Engineer: The target is an ABC-type glycine betaine transport system substrate-binding domain-containing protein from Vibrio.

Target sequence: MLELGLHYEPYALWGVPDYVPEELVSEVSDLTKPEVVAKMKSDIQGITPGAGITRFSIKMMDEYSLTQAGYHFHTGTEEDCFTAFEKAVENKQWVIVPLYS

Starting Fv, numbered sequentially along each chain: VH: DVQLQESGPSLVKPSQTLSLTCSVTGDSDTDNSWSWIRKFPGNRLEYMGYVDFDGKTYYNPSLKSRISITRDTSKNQYYLDLNSVTTEDTATYYCANRAYMYWGQGTLVTVSA VL: DIVLTQSPATLSVTPGNSVSLSCRASQSIDQFLHWYQQKSHESPRLLIKAVLKRVSGIPSRFSGSGSGTDFTLSINSVETEDFGMYFCQQPGRRFATFGGGTKLEIK

Backbone model:
């Protein structure tokens, strides 16, 4: 799992699977590159609305123009988040994973 | 899979408040912001505003003094109130998620004496 | 405010021919432009996100191009179910704006 560390943040809140080329996707600001948008799954599956990672993730959507680029963030259960990750990895799909706890 | 359905009156008199409900079903807990859009006669689309996961609202400045968007997360419903309507508010009203992936079917509201 | 200008307003085409629909932004919007189809008596349907990304289930005859201020939706070999209205949209940070639409109709 490659964490999309924020170059100025003490915490890395999102990651991508290791098969996503690091030269293309190494930080959150890379997610709006046209070649990344074309290949990355648009749906970002998070967890419950009350979780700190969820609130932060939704603010990052706005801060990094991810909604404008066509991404959308979903809340759900921890199982929803894990299931979305497993399914994407099974198919070698490029996916963004909120990292929590 | 998310489905949206608008409901409310189809006829409203001038100066009254237009009130609509958007009911969201399916994986509704997975989205965090909901919008209202309207389509006027003549096919012009106007973005009205949205409510985010924190309950904060963002309104089109052209409607700012007249519009209210609220939510009831326990019912998974989102509400539009448009005050002091005139015949120029006659339109088909849609709810949609903020990413605009899911749209309701639309409901025509006619403002007429 | 960003203004999106779509042209032509109406485009008549014989099924089987290809068409291009234009959307021009009043200022640069990078690649943040979406395309919608709306058939009679239906809600808008998202076709293409961020200029290039076709939504799942949208036929490959639809494609987008452009960047900055000048954007194009192309439909190769128009089919009868493709007739209707087409809108471009920039989502904006807070307030989306829509183009005035192009009506695609049978010639």

Analyst: Every structure, gain, loss and tie here is computed rather than measured.

Engineer: Does VL Phe32Gln/Lys49Thr/Arg93Gln gain or lose affinity against our baseline, the starting design?

Analyst: It loses predicted affinity, and no reliable pose emerges. In the baseline, VL Phe32 rests against target Ser65, Gln68 and Ala69, VL Lys49 hydrogen-bonds to the target Gly70 backbone, and VL Arg93 makes only glancing contact. Losing the ring or lysine's reach may be responsible.

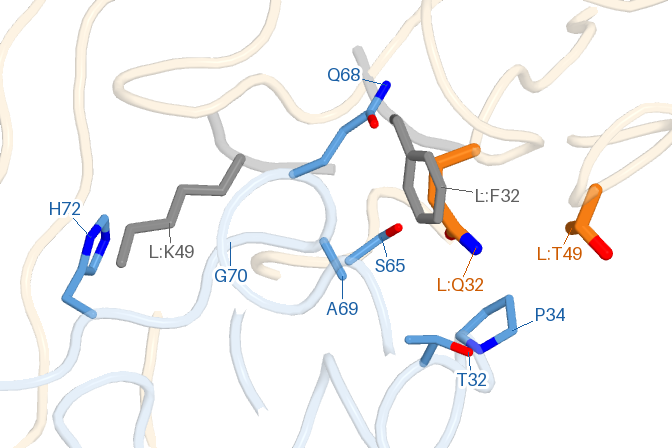
VL Phe32Gln/Lys49Thr near target Gln68 and Gly70, with old side chains gray, new ones orange and target residues blue. Here and below, any dashes link polar atoms that lie close in one sampled model; the discussion ignores those that don't recur across predictions.

Engineer: Would switching to VH Asn32Trp/Phe53Trp with VL Lys49Gln/Pro91Leu improve on the baseline?

Analyst: No, it is predicted to be a lateral move, in a different pose. Both VH positions leave target Ile58: VH Trp32 meets target Lys39, and VH Trp53 meets target Lys41, Ala88 and Gln93. VL Gln49 moves to target Pro34, while VL Leu91 only grazes the surface.

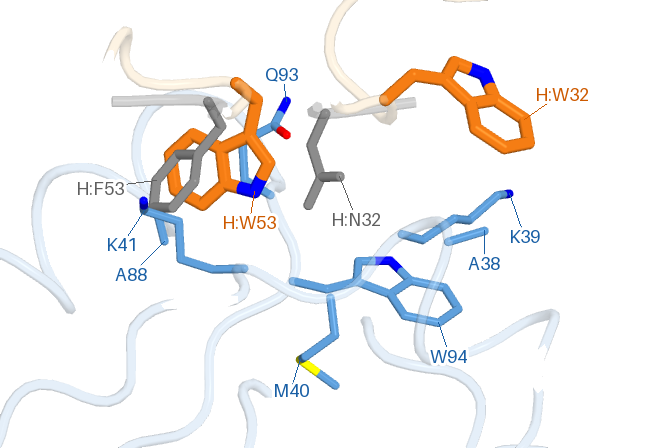
VH Asn32Trp/Phe53Trp near target Lys39, Lys41 and Gln93, with the old binder overlaid on the new pose.

Engineer: Were the binder to carry VL Gln31Val, how would it fare?

Analyst: On par with the baseline, by prediction. Either side chain lies against target Pro34, and a new salt bridge between VL Arg94 and target Asp62 brings no evident advantage.

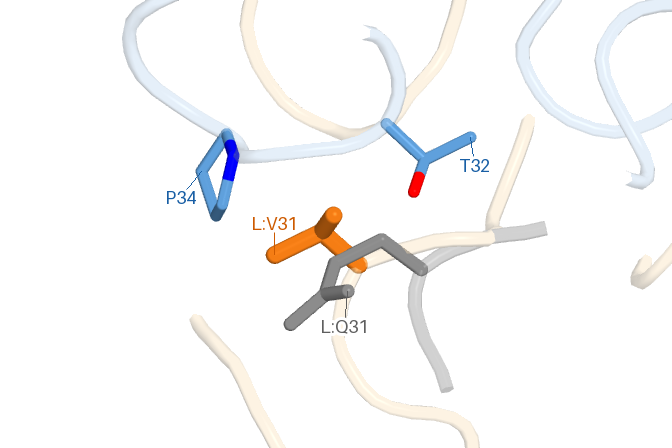
VL Gln31Val beside target Thr32 and Pro34.

Engineer: Is VH Thr30Leu/Asn32His/Asp54Asn/Arg98Gln likely to strengthen binding?

Analyst: No, predicted binding is far weaker, with no dependable pose. Neutral amides cannot keep the salt bridges from VH Asp54 to target Arg55 and VH Arg98 to target Asp62. That may matter, though the residues against target His74 and Ile58 change too.

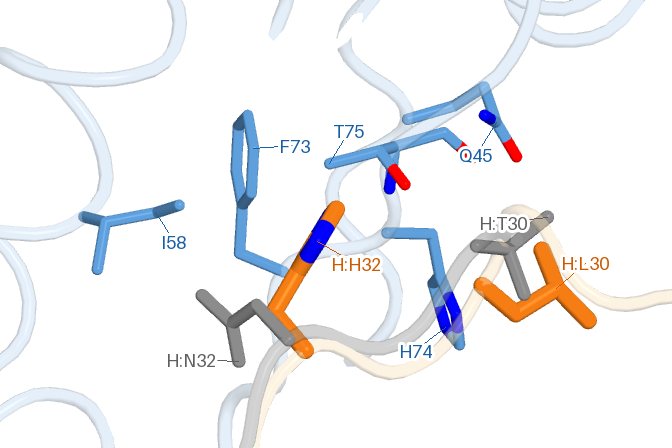
VH Thr30Leu/Asn32His, placed in the baseline pose near target Ile58 and His74.

Engineer: Should VL Pro91Ala be avoided?

Analyst: Yes, computed binding drops sharply, and the pose becomes uncertain. VL Pro91 sits against target Gln68. Alanine offers less surface and more backbone freedom, which may unsettle CDR-L3 in this pose.

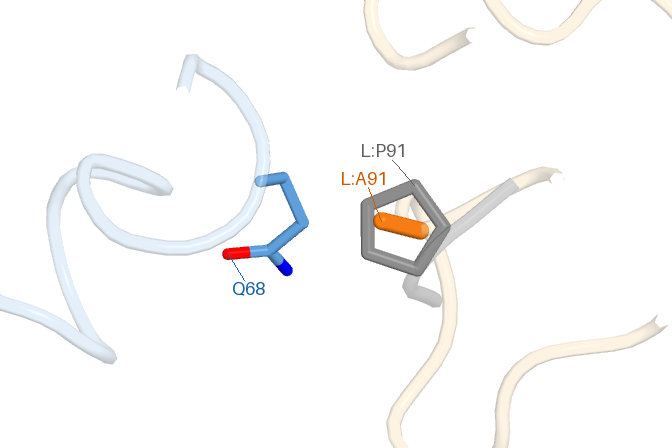
VL Pro91Ala, placed in the baseline pose beside target Gln68.

Engineer: Does VH Asp31Asn/Ala99Ile with VL Pro91Met bind more tightly or more loosely?

Analyst: Far more loosely in the prediction, without a settled pose. VH Asp31 hardly touches the target, but VH Ala99 lies against target His72, where isoleucine might crowd. VL Pro91 is also lost again.

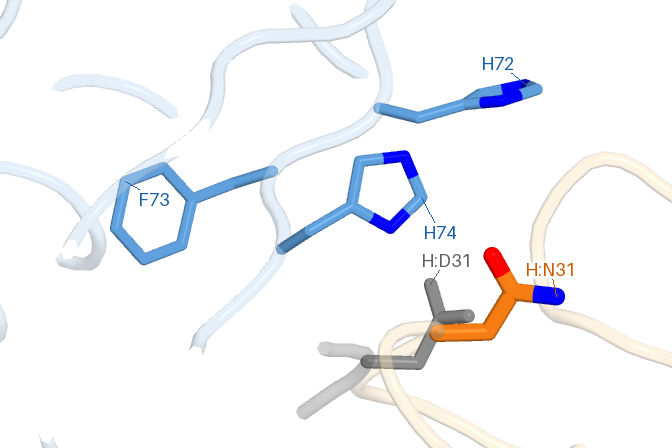
VH Asp31Asn near target His72, Phe73 and His74.

Engineer: Does VH Asp29Ile gain or lose affinity?

Analyst: It loses a great deal of predicted affinity and has no clear pose. VH Asp29 hydrogen-bonds to target Thr75 through its own backbone, which isoleucine also has, so the contact does not explain the loss.

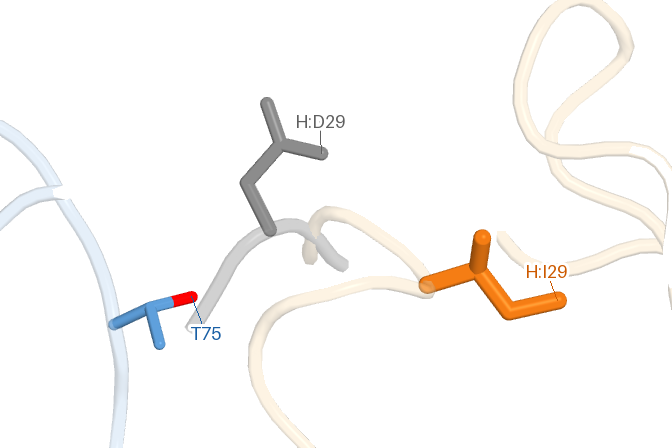
VH Asp29Ile, placed in the baseline pose near target Thr75.

Engineer: Would VH Thr30Asp/Tyr102Phe with VL Pro91Phe/Gly92Lys be an improvement?

Analyst: No, a large predicted setback, with the pose unresolved. VL Pro91 and the VL Gly92 backbone both hold target Gln68, and bulky replacements may distort that loop. The VH substitutions also add a charge beside target His74 and remove a hydroxyl near target His72.

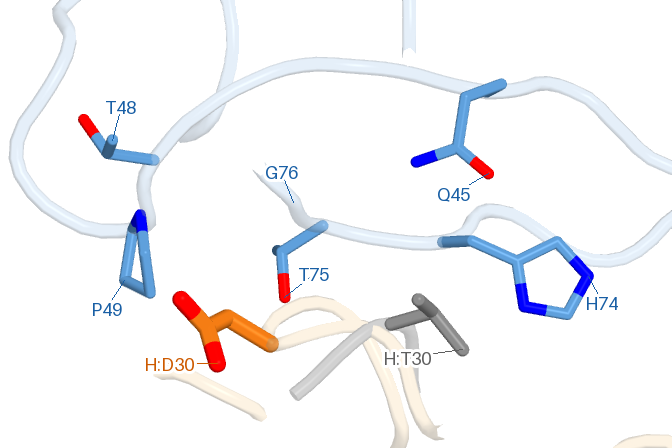
VH Thr30Asp, placed in the baseline pose near target His74 and Thr75.

Engineer: How would VH Thr30Asn/Met101Asp with VL Ala50Leu fare?

Analyst: Much worse, by prediction, with no reliable pose. VH Thr30 leans on target His74, VH Met101 brushes target His72, and VL Ala50 skims target Val37 and Ala69. Added charge or bulk may fit poorly, but no single cause is isolated.

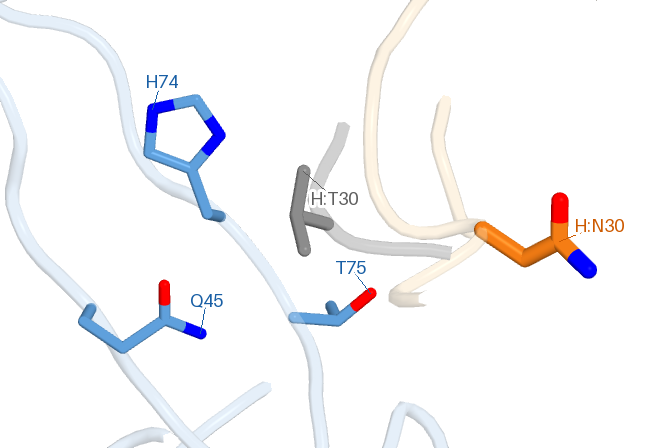
VH Thr30Asn, placed in the baseline pose near target Gln45 and His74.

Engineer: Is VH Ala99Val with VL Phe32Leu/Gly92Ile likely to strengthen binding?

Analyst: No, modelled binding weakens greatly, and no pose is trustworthy. Branched side chains replace small residues at target His72 and Gln68, possibly crowding them, and the aromatic ring against target Gln68 and Ala69 disappears.

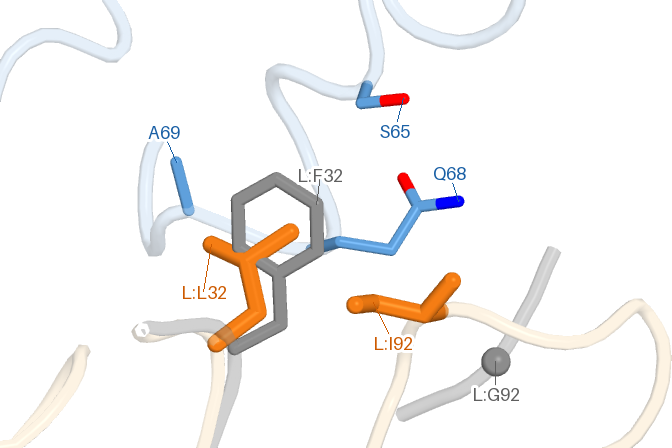
VL Phe32Leu/Gly92Ile, placed in the baseline pose near target Ser65, Gln68 and Ala69.

Engineer: Should we avoid VH Asp54Asn/Tyr102Met with VL Lys49Ile?

Analyst: Yes, predicted binding falls steeply, leaving the pose uncertain. Isoleucine cannot reproduce lysine's hydrogen bond to target Gly70, nor asparagine the salt bridge to target Arg55. Either could contribute, whereas VH Tyr102 has little contact to lose.

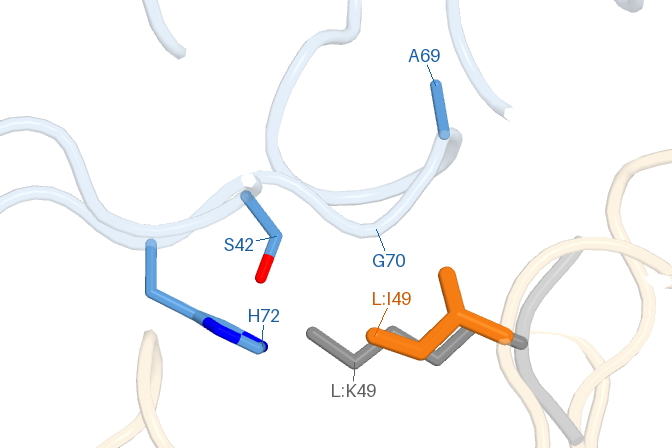
VL Lys49Ile near target Ser42, Gly70 and His72.

Engineer: Is binding tighter or looser with VH Thr30Gln and VL His34Ser/Lys49Asn?

Analyst: Much looser, as computed, with no convincing pose. VL His34 grazes target Gln68 and Gly70, and VL Lys49 bonds to the latter. Shorter side chains may fall short despite being polar, though the VH contact with target His74 is altered too.

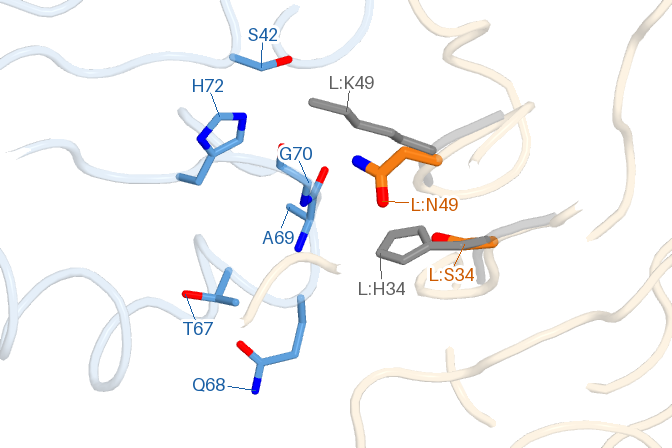
VL His34Ser/Lys49Asn, placed in the baseline pose near target Gln68 and Gly70.

Engineer: Does VH Thr30Asn with VL Ala50Phe/Lys53Met gain or lose affinity?

Analyst: It loses heavily in predicted affinity and cannot be placed reliably. Methionine lacks the amine that bonds to the target Met40 backbone, and phenylalanine may crowd target Val37 and Ala69. Replacing VH Thr30 could also contribute.

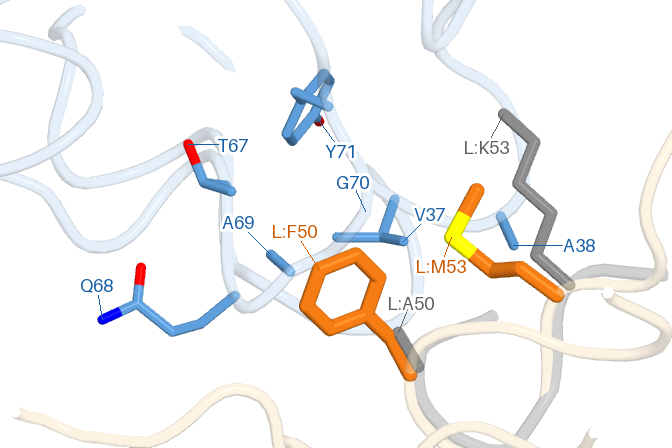
VL Ala50Phe/Lys53Met, placed in the baseline pose near target Val37 and Ala69.

Engineer: Would switching to VH Asn32His/Met101Ile with VL Gln31Val improve on the baseline?

Analyst: Yes, a predicted improvement, and it becomes the baseline. VH His32 trades packing against target Ile58 for a hydrogen bond to the target Phe73 backbone. VH Ile101 settles against target His72, which methionine only brushes. VL Val31 stays on target Pro34 and is neutral alone, suggesting that the VH pair matters more.

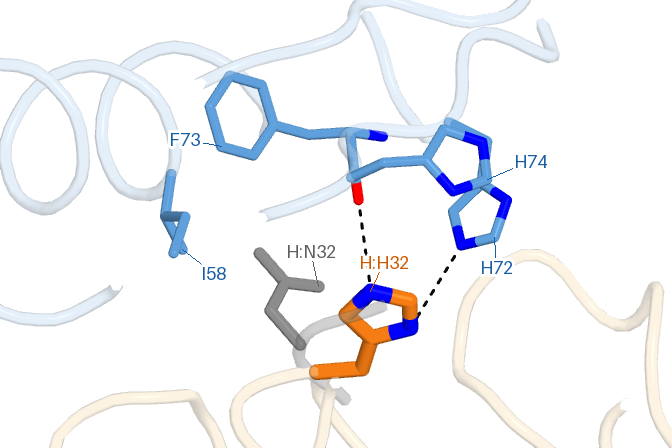
VH Asn32His near target Ile58, His72 and Phe73.

Engineer: Were this baseline to carry VH Asp31Ile/Asp52Ser/Phe53Tyr/Arg98Phe, how would it fare?

Analyst: Better, by prediction, so all four carry forward. VH Ile31 gains packing against target Ile58 and Thr75, VH Tyr53 keeps target Ile58, and VH position 52 still has no steady contact. VH Phe98 lies against target Thr67 and Gln68, giving up the salt bridge to target Asp62, which VL Arg93 now engages. VH Asp54 loses its salt bridges and VH His32 its hydrogen bond, so added nonpolar packing may outweigh those losses.

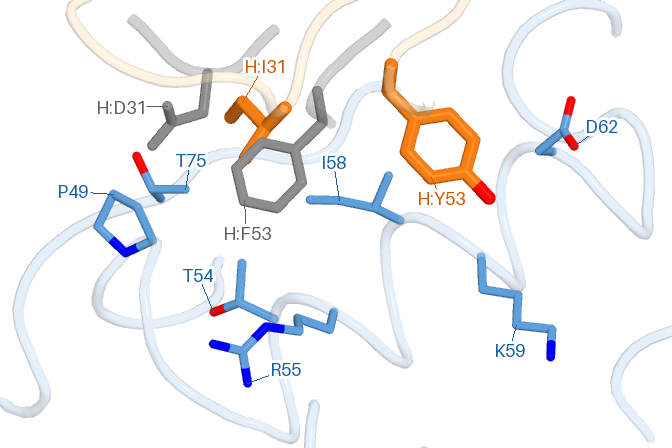
VH Asp31Ile/Phe53Tyr near target Arg55, Ile58 and Thr75.

Engineer: Is VL Leu52Val likely to strengthen binding?

Analyst: Yes, predicted binding strengthens, making this the baseline. Leucine scarcely meets target Ala38, whereas valine nestles against it. The shorter, beta-branched side chain may seat CDR-L2 better against that helix.

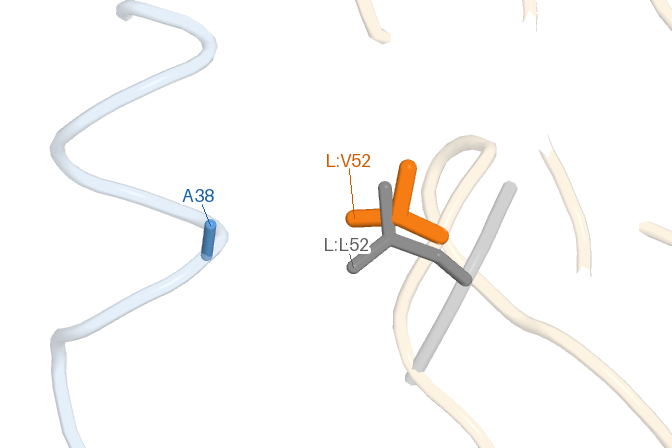
VL Leu52Val beside target Ala38.

Engineer: Should VH Asp29Ile with VL Ile29Val/Asp30Ser be avoided?

Analyst: No, it boosts predicted binding and is kept. VH Ile29 gives up aspartate's bonds to target His74 and Thr75, VL position 29 still has no steady contact, and VL Ser30 just reaches target Thr32 and Pro34. Elsewhere, VH His32 regains its bond to target Phe73 and VH Tyr53 meets target Asp62, while VL Phe32 leaves target Ser65. The benefit may be indirect. VH Asp29Ile alone fares badly in the starting design, so its effect appears to depend on context.

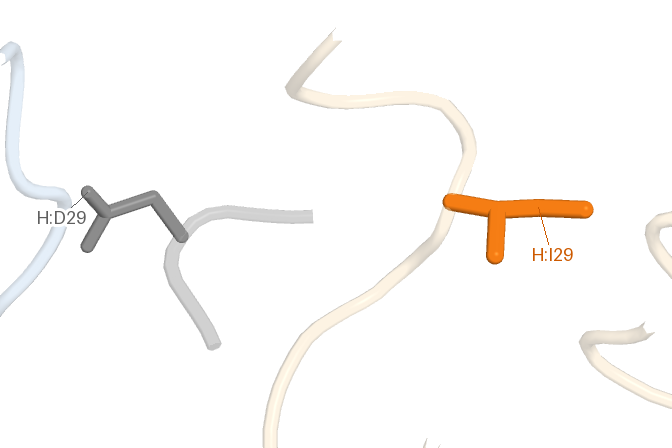
VH Asp29Ile, with the old binder overlaid on the new pose and no target residue close enough to draw.

Engineer: Which design is best overall?

Analyst: That last one, with a confidently modelled interface and far better predicted binding than the start. It carries VH Asp29Ile/Asp31Ile/Asn32His/Asp52Ser/Phe53Tyr/Arg98Phe/Met101Ile and VL Ile29Val/Asp30Ser/Gln31Val/Leu52Val.

Final sequence: VH: DVQLQESGPSLVKPSQTLSLTCSVTGDSITIHSWSWIRKFPGNRLEYMGYVSYDGKTYYNPSLKSRISITRDTSKNQYYLDLNSVTTEDTATYYCANFAYIYWGQGTLVTVSA VL: DIVLTQSPATLSVTPGNSVSLSCRASQSVSVFLHWYQQKSHESPRLLIKAVVKRVSGIPSRFSGSGSGTDFTLSINSVETEDFGMYFCQQPGRRFATFGGGTKLEIK

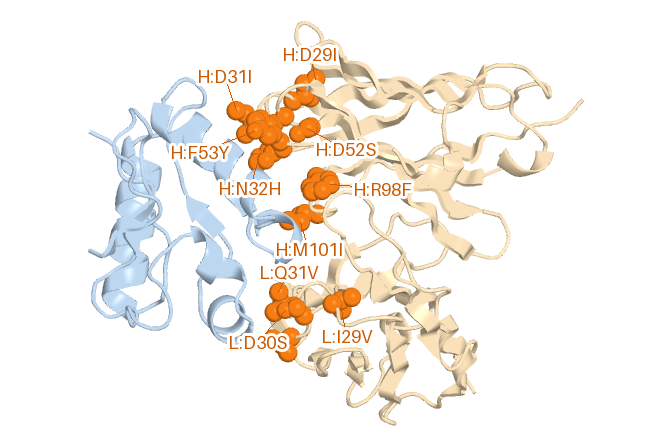
The final complex, with the target pale blue, the binder pale orange and side chains that differ from the start as orange spheres.

Engineer: What does this target want from a binder?

Analyst: In VH, the predictions favor nonpolar and aromatic packing: Ile31 and Tyr53 around target Ile58, Phe98 on target Thr67 and Gln68, and Ile101 on target His72, with His32 bonding to the target backbone. These arrive in groups, so individual credit is uncertain.

In VL, they favor compact valines at 31 and 52 against the target helix bearing Pro34 and Ala38, and Phe32, His34, Pro91 and Gly92 around target Gln68. Long hydrogen-bond donors, VL Lys49 and Lys53, reach the target backbone at Gly70 and Met40, while VL Arg93 and Arg94 pair with target Asp62.

They disfavor VL Pro91Ala and, less certainly, replacing those lysines or VL Phe32, or enlarging VL Ala50, VL Gly92 or VH Ala99. The original VH salt bridges appear dispensable when other contacts compensate.